The binder covers a mostly helical surface of an exported protein from Metallibacterium, where alanines and other nonpolar side chains lie among arginines, histidines and glutamines. It is an 82-residue minibinder that meets this surface with two helices.

Target sequence: MLDRMQLQNHRITQQVREGELNHAQAHALRRNDARIAGREQALARRNGGYITKKQQAHLNRRLNDNSKRIGH

Starting binder sequence: MSDSERQREKIKQIQEVYLEILDVLWSAFIAAAKAGEAGDKKAAKLSRKILKLIRDTMDAYDEVYRAEFRRLARLEREEAQQ

Predicted complex (target, then binder):
Amino acid sequence: MLDRMQLQNHRITQQVREGELNHAQAHALRRNDARIAGREQALARRNGGYITKKQQAHLNRRLNDNSKRIGH
Amino acid sequence: MSDSERQREKIKQIQEVYLEILDVLWSAFIAAAKAGEAGDKKAAKLSRKILKLIRDTMDAYDEVYRAEFRRLARLEREEAQQ
Repeated sequence: MLDRMQLQNHRITQQVREGELNHAQAHALRRNDARIAGREQALARRNGGYITKKQQAHLNRRLNDNSKRIGH
Repeated sequence: MSDSERQREKIKQIQEVYLEILDVLWSAFIAAAKAGEAGDKKAAKLSRKILKLIRDTMDAYDEVYRAEFRRLARLEREEAQQ
């Protein structure tokens, strides 16, 4: 999850600099990533420091949905 | 330069600084979170603090941005009535 999130944040910055995203689009995408990260932290704390494979798959699907809005 | 043009430049500068701030904060968050996953409990705690800072920064930006765009709209209305 973290490696994909790092890549998404780098690409968001790149796409704003290239003119492919405006600042409002970048803001919304980063806020969604913050929600996903916050959800993962809450689940890990609830489960004693880990998340289940099912929870991880769900969070990765949400990251994939956000990646589609970033483009390539 | 008109008042609305000055306001547009101010908004552009705020947006550019905000983009750079979030890029740095996200990089710091990822580094701390990775160390936390590797077993560094202090880094895990730091990652939670940085994520809160990211959310608070986004909230502050939303408030500033709304206020600055409302001001721009008022200036543009006033200039259109001249």

All structures and changes in binding described here come from a predictive model, and none was measured experimentally.

The first design makes two mutations on binder helix 2, Leu51Met and Met58Glu. Leu51 rests on the target's Ala34 and Ala37, while Met58 lies across its His27, Arg30 and Arg31. By the model, the pair is less likely to bind than the start, and it is dropped. Met51 keeps both alanine contacts, but Glu58 holds only Arg30. Lost packing at position 58 is a plausible cause, though the two effects cannot be separated.

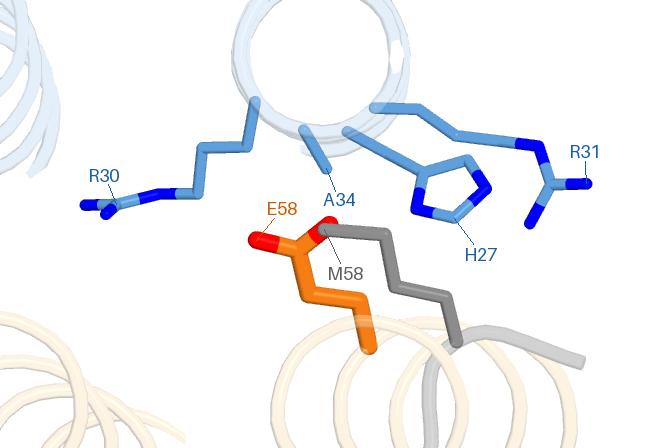
Met58Glu, with the old side chain in gray, the new one in orange, and target His27, Arg30, Arg31 and Ala34 in blue. Here and below, any dashes link polar atoms that lie close in one sampled model; some don't hold up in repeat predictions, and the text doesn't count them.

Leu22Phe changes a helix 1 residue that leans on target Arg30. The model finds this design more likely to bind, making it the best design so far. Phe22 still meets Arg30, perhaps offering it a broader face. Nearby, binder Gln15 moves from target His23 to Val16, binder Glu16 and Leu19 pick up target Arg17, and binder Tyr18 leaves target His27, so the gain could also reflect this wider shift.

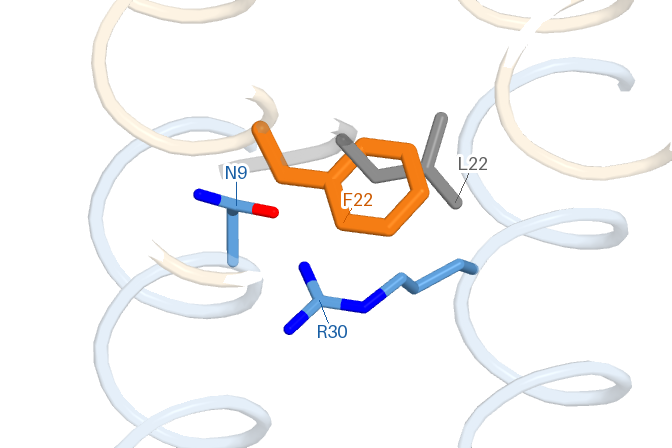
Leu22Phe beside target Asn9 and Arg30.

With Phe22 in place, Leu51Val shortens the helix 2 side chain covering target Ala34 and Ala37. Binding becomes less likely in the model, so leucine stays. Val51 only grazes those alanines and the neighboring Gly38 and Gln41. Alanines project very little, and the binder probably has to supply the reach.

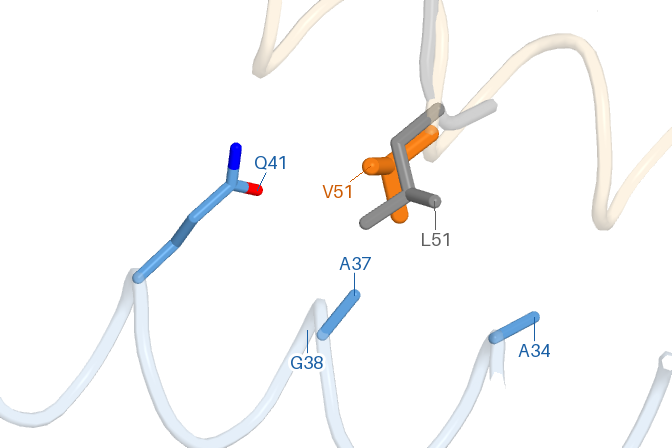
Leu51Val opposite target Ala34, Ala37, Gly38 and Gln41.

The next design combines Asp23Ala on helix 1 with Arg55Gln on helix 2. Asp23 hydrogen-bonds to target Asn9, and Arg55 sits near the like charge of target Arg31. The predicted chance of binding is about the same, and neither mutation is kept. Ala23 has a backbone hydrogen bond with Asn9, while Gln55 just brushes target Arg31 and Ala34. Either both changes matter little, or relief from repulsion offsets the loss of the aspartate.

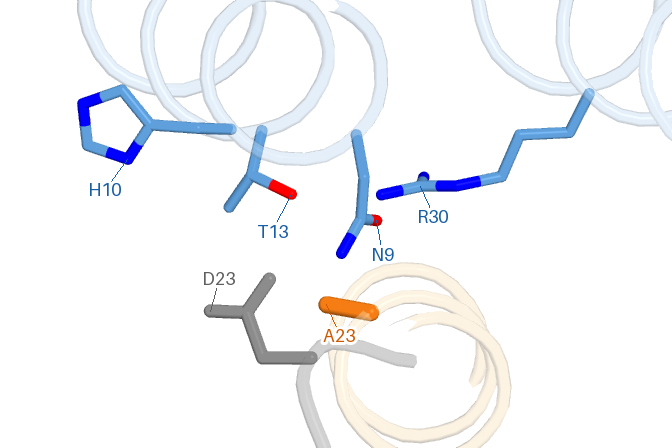
Asp23Ala with target Asn9, His10, Thr13 and Arg30.

Tyr61Leu replaces a helix 2 ring that lies against target His23. By the model, the design is about as likely to bind as the best design so far, which stays unchanged. Leu61 finds no lasting contact, but binder Gln15 and Leu19 now reach His23 and may make up for it.

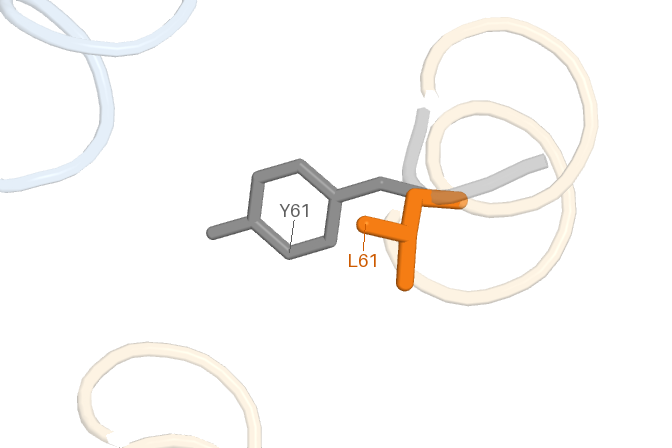
Tyr61Leu, with the old binder laid onto the new pose and no target residue near enough to draw.

On helix 1, Ile30Phe enlarges a residue touching target Leu2 and Gln6. The modelled likelihood of binding hardly moves, and isoleucine is retained. Phe30 lies against target Met5, Gln6 and Asn9 but leaves Leu2, which looks like an even trade of one patch for another.

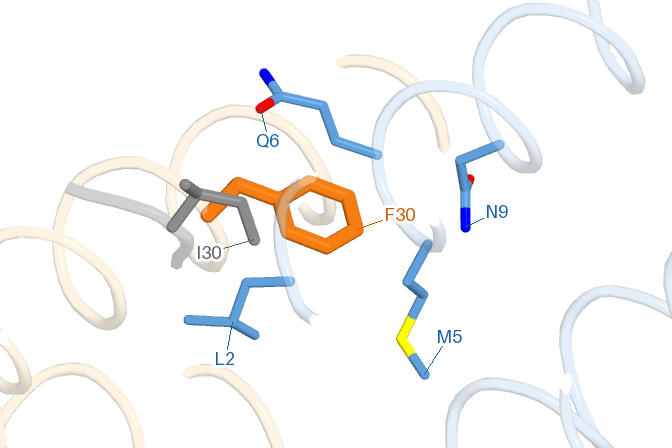
Ile30Phe among target Leu2, Met5, Gln6 and Asn9.

Phe29Tyr adds a hydroxyl to the helix 1 ring that contacts target Leu2, Ala37 and Gln41. The model sees binding as about equally likely, and the mutation is set aside. Tyr29 keeps Ala37 and hydrogen-bonds to Gln41, but no longer covers Leu2. A new hydrogen bond may bring little when it replaces bonds to water and comes with less nonpolar packing.

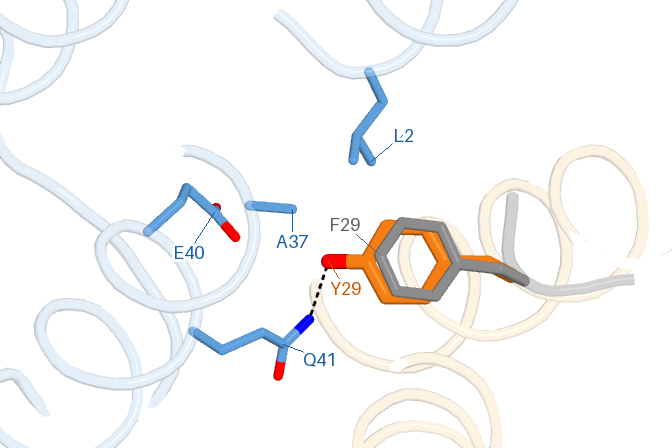
Phe29Tyr with target Leu2, Ala37, Glu40 and Gln41.

Another design pairs Phe29Tyr with Glu20Asp, also on helix 1. Phe29 starts with the same three contacts, and Glu20 only skims target Arg17. The predicted likelihood of binding stays level, so both are left out. Asp20 forms a salt bridge with Arg17, and Tyr29 again bonds to target Gln41. Competition from water may limit what these polar contacts are worth.

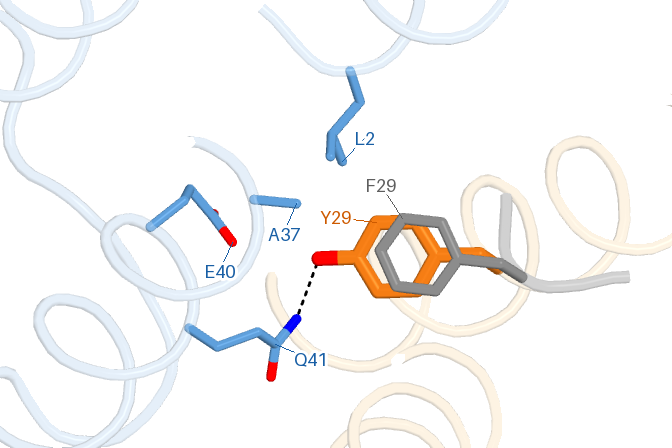
Phe29Tyr in the paired design, near target Leu2, Ala37, Glu40 and Gln41.

Leu51Ile moves the branch point of the side chain over target Ala34 and Ala37. This leaves the design about as likely to bind, by the model, and Leu51 remains. Ile51 reaches both alanines, which supports the idea that valine's difficulty is its size rather than its branching.

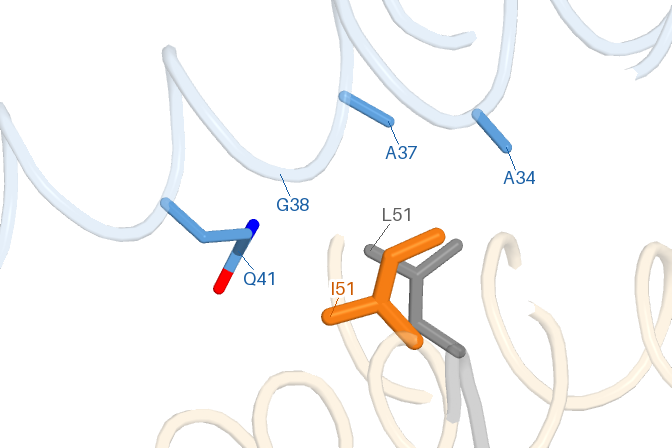
Leu51Ile facing target Ala34, Ala37, Gly38 and Gln41.

Phe22Gln swaps the ring on target Arg30 for a flexible polar side chain. The result is more likely to bind, by the model, and becomes the best design so far. Gln22 still lies along Arg30, while binder Gln15 returns to target His23 and binder Tyr18 regains target His27. Leucine, phenylalanine and glutamine all touch Arg30, so that contact alone does not explain their order.

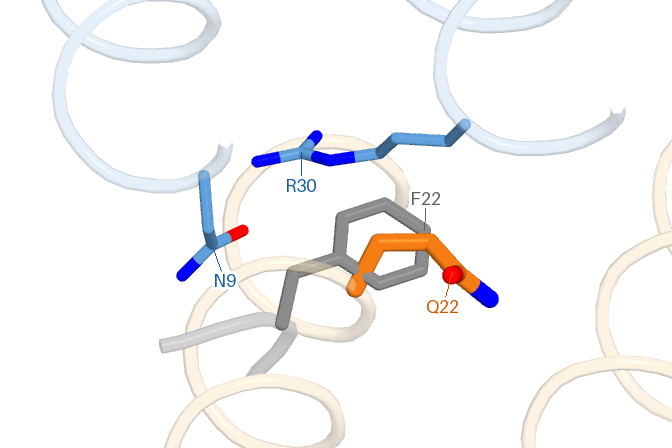
Phe22Gln next to target Asn9 and Arg30.

In the Gln22 design, Leu19Phe enlarges a helix 1 residue that touches target Thr13, Val16 and His23 and has a backbone hydrogen bond with Arg30. The model judges it less likely to bind, and the design is dropped. Phe19 spreads over target Thr13, Val16, His23, Ala26 and Arg30, but binder Asp23 loses its hydrogen bonds to target Asn9. In this setting, fitting the ring may disturb the next turn of the helix.

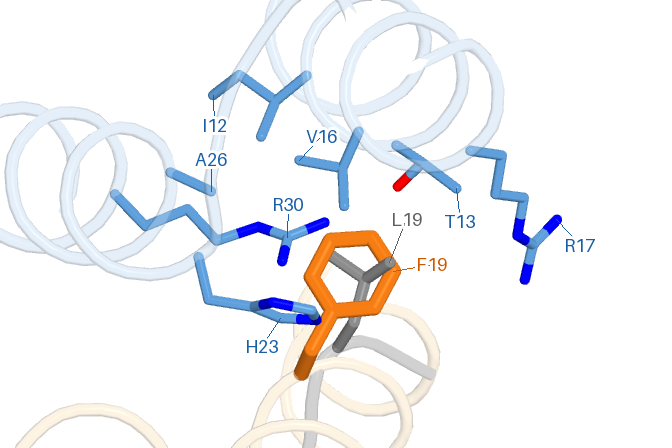
Leu19Phe with target Thr13, Val16, His23, Ala26 and Arg30 among the surrounding residues.

Arg55Phe puts a ring on helix 2 where the arginine now makes only glancing contact with target Ala34, Arg35 and Gly38. Binding is predicted to be less likely, so Arg55 stays. Phe55 settles against Ala34 and Arg35, while binder Asp23 loses its backbone hydrogen bond with target Asn9. The local contacts offer no clear reason for the decline.

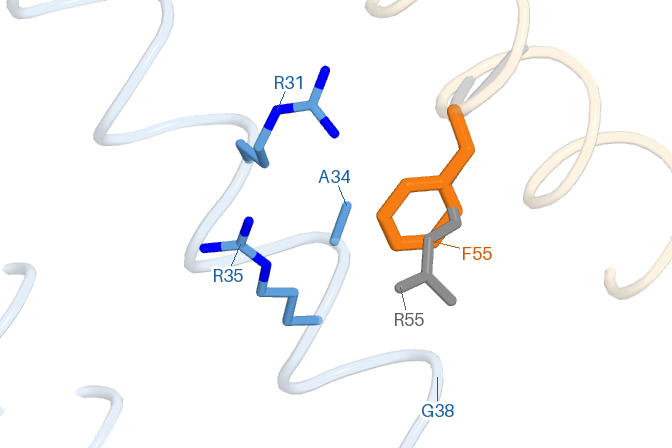
Arg55Phe near target Arg31, Ala34, Arg35 and Gly38.

Arg55Gln, now on its own, replaces the same arginine at the fringe of target Ala34, Arg35 and Gly38. The model's estimate of binding is essentially unchanged, and the mutation is not adopted. Gln55 scarcely reaches target Arg31 and Ala34, suggesting that the positive charge at this position matters little.

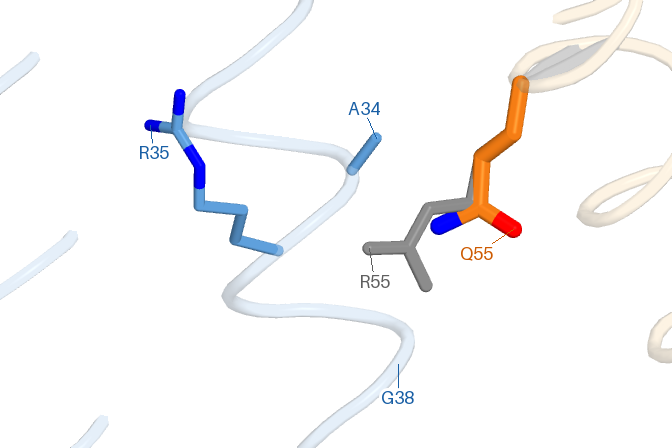
Arg55Gln near target Ala34, Arg35 and Gly38.

Leu19Ile and Phe29His come together on helix 1. Leu19 sits against target Thr13, Val16 and His23, and Phe29 against target Ala37. By the model, this design is far less likely to bind, and it is discarded. Ile19 retains only His23, and His29 leaves Ala37, making just faint contact with target Leu2 and Gln41. Thinner packing at two separate sites probably explains the large drop, but neither mutation is tested alone.

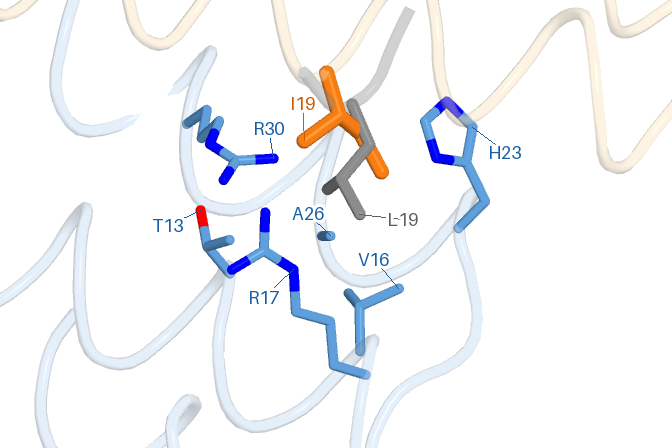
Leu19Ile with target Thr13, Val16, Arg17, His23, Ala26 and Arg30.

Leu19Phe and Gln22Phe alter neighboring turns of helix 1, where Leu19 contacts target Thr13, Val16 and His23 and Gln22 contacts target Arg30. The model rates the pair more likely to bind, and both enter the best design so far. Phe19 now lies on target Thr13, Val16 and Arg17, with Phe22 on Arg30. Further along, binder Asp23, Trp26 and Ser27 gain contacts with target His10, Met5 and Gln6, respectively, while binder Gln15 and Tyr18 release target His23 and His27. Phe19 is thus unfavorable beside Gln22 but favorable beside Phe22, possibly because the two rings together seat the helix differently.

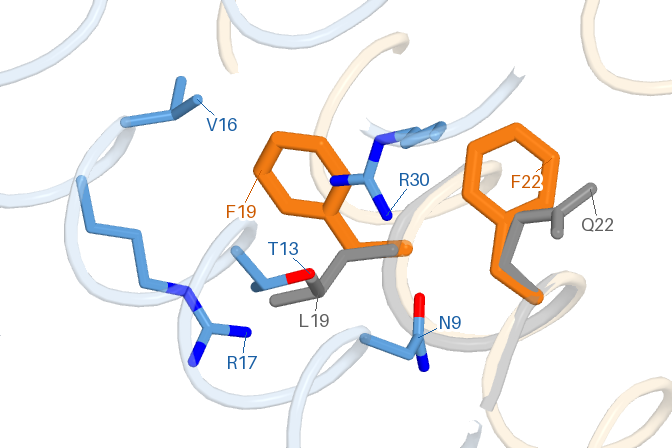
Leu19Phe and Gln22Phe with target Asn9, Thr13, Val16, Arg17 and Arg30, the old binder laid onto the new pose.

Tyr65Phe removes the hydroxyl from a helix 2 residue resting on target His23. The design comes out less likely to bind in the model, and tyrosine is kept. Phe65 has no stable partner, binder Glu16 and Phe19 lose target Arg17, and binder Asp23 loses target His10. The hydroxyl may help hold the overall arrangement, though the contacts do not show how.

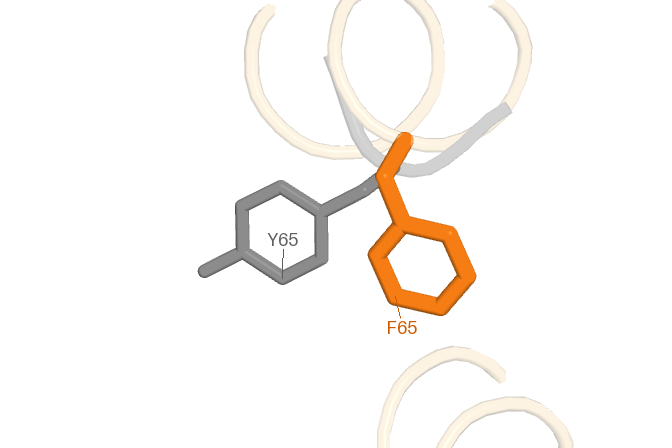
Tyr65Phe, with the old binder superimposed on the new pose and no target residue close enough to show.

Tyr65Glu exchanges that same ring on target His23 for an acidic side chain. The predicted likelihood of binding falls, and Tyr65 stays. Glu65 makes no persistent contact, and the same helix 1 contacts with target Arg17 and His10 disappear. Two very different replacements giving similar losses suggest that this arrangement depends on the whole tyrosine.

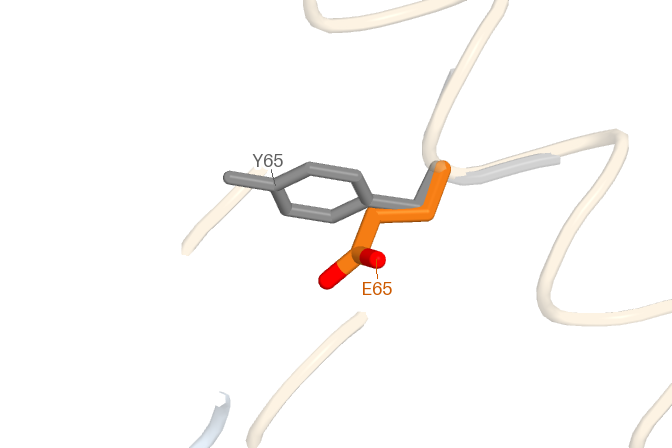
Tyr65Glu, with the old binder overlaid on the new pose and no target residue within drawing range.

The best design overall differs from the start by Leu19Phe and Leu22Phe, and by the model it is far more likely to bind, with a confidently predicted interface.

Final binder sequence: MSDSERQREKIKQIQEVYFEIFDVLWSAFIAAAKAGEAGDKKAAKLSRKILKLIRDTMDAYDEVYRAEFRRLARLEREEAQQ

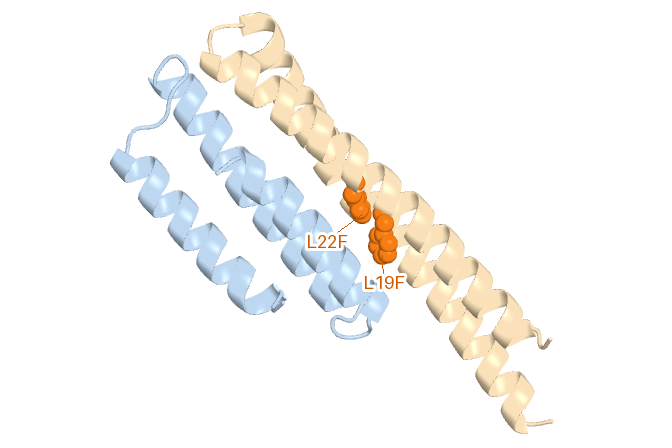
The whole final complex, with the target in pale blue, the binder in pale orange and the side chains that differ from the start as orange spheres.

Against this target, the predictions favor a stripe of large nonpolar side chains on binder helix 1. Phe19 covers target Thr13, Val16 and Arg17, and Phe22 covers target Arg30. These two are best chosen together, since glutamine is preferred at 22 when 19 is leucine. The stripe continues through Trp26, never varied, on target Met5, Asn9, Ala34 and Ala37, then through Phe29 and Ile30 near target Leu2, where tyrosine and phenylalanine, respectively, are tolerated. Alongside it, binder Glu16 and Lys34 form salt bridges with target Arg17 and Asp3, though their value is untested.

On helix 2, the predictions favor a leucine-sized side chain at 51 over the target's alanines and tyrosine at 65 against target His23, with Met58 retained across target Arg30 and Arg31. Binder position 61 tolerates leucine in an earlier design, and the extra polar contacts from positions 20 and 29 bring no predicted gain. By the model, the binder changes to avoid are valine at 51, phenylalanine at 55, phenylalanine or glutamate at 65, and Phe19 beside Gln22, along with the pairs Met51 with Glu58 and, above all, Ile19 with His29.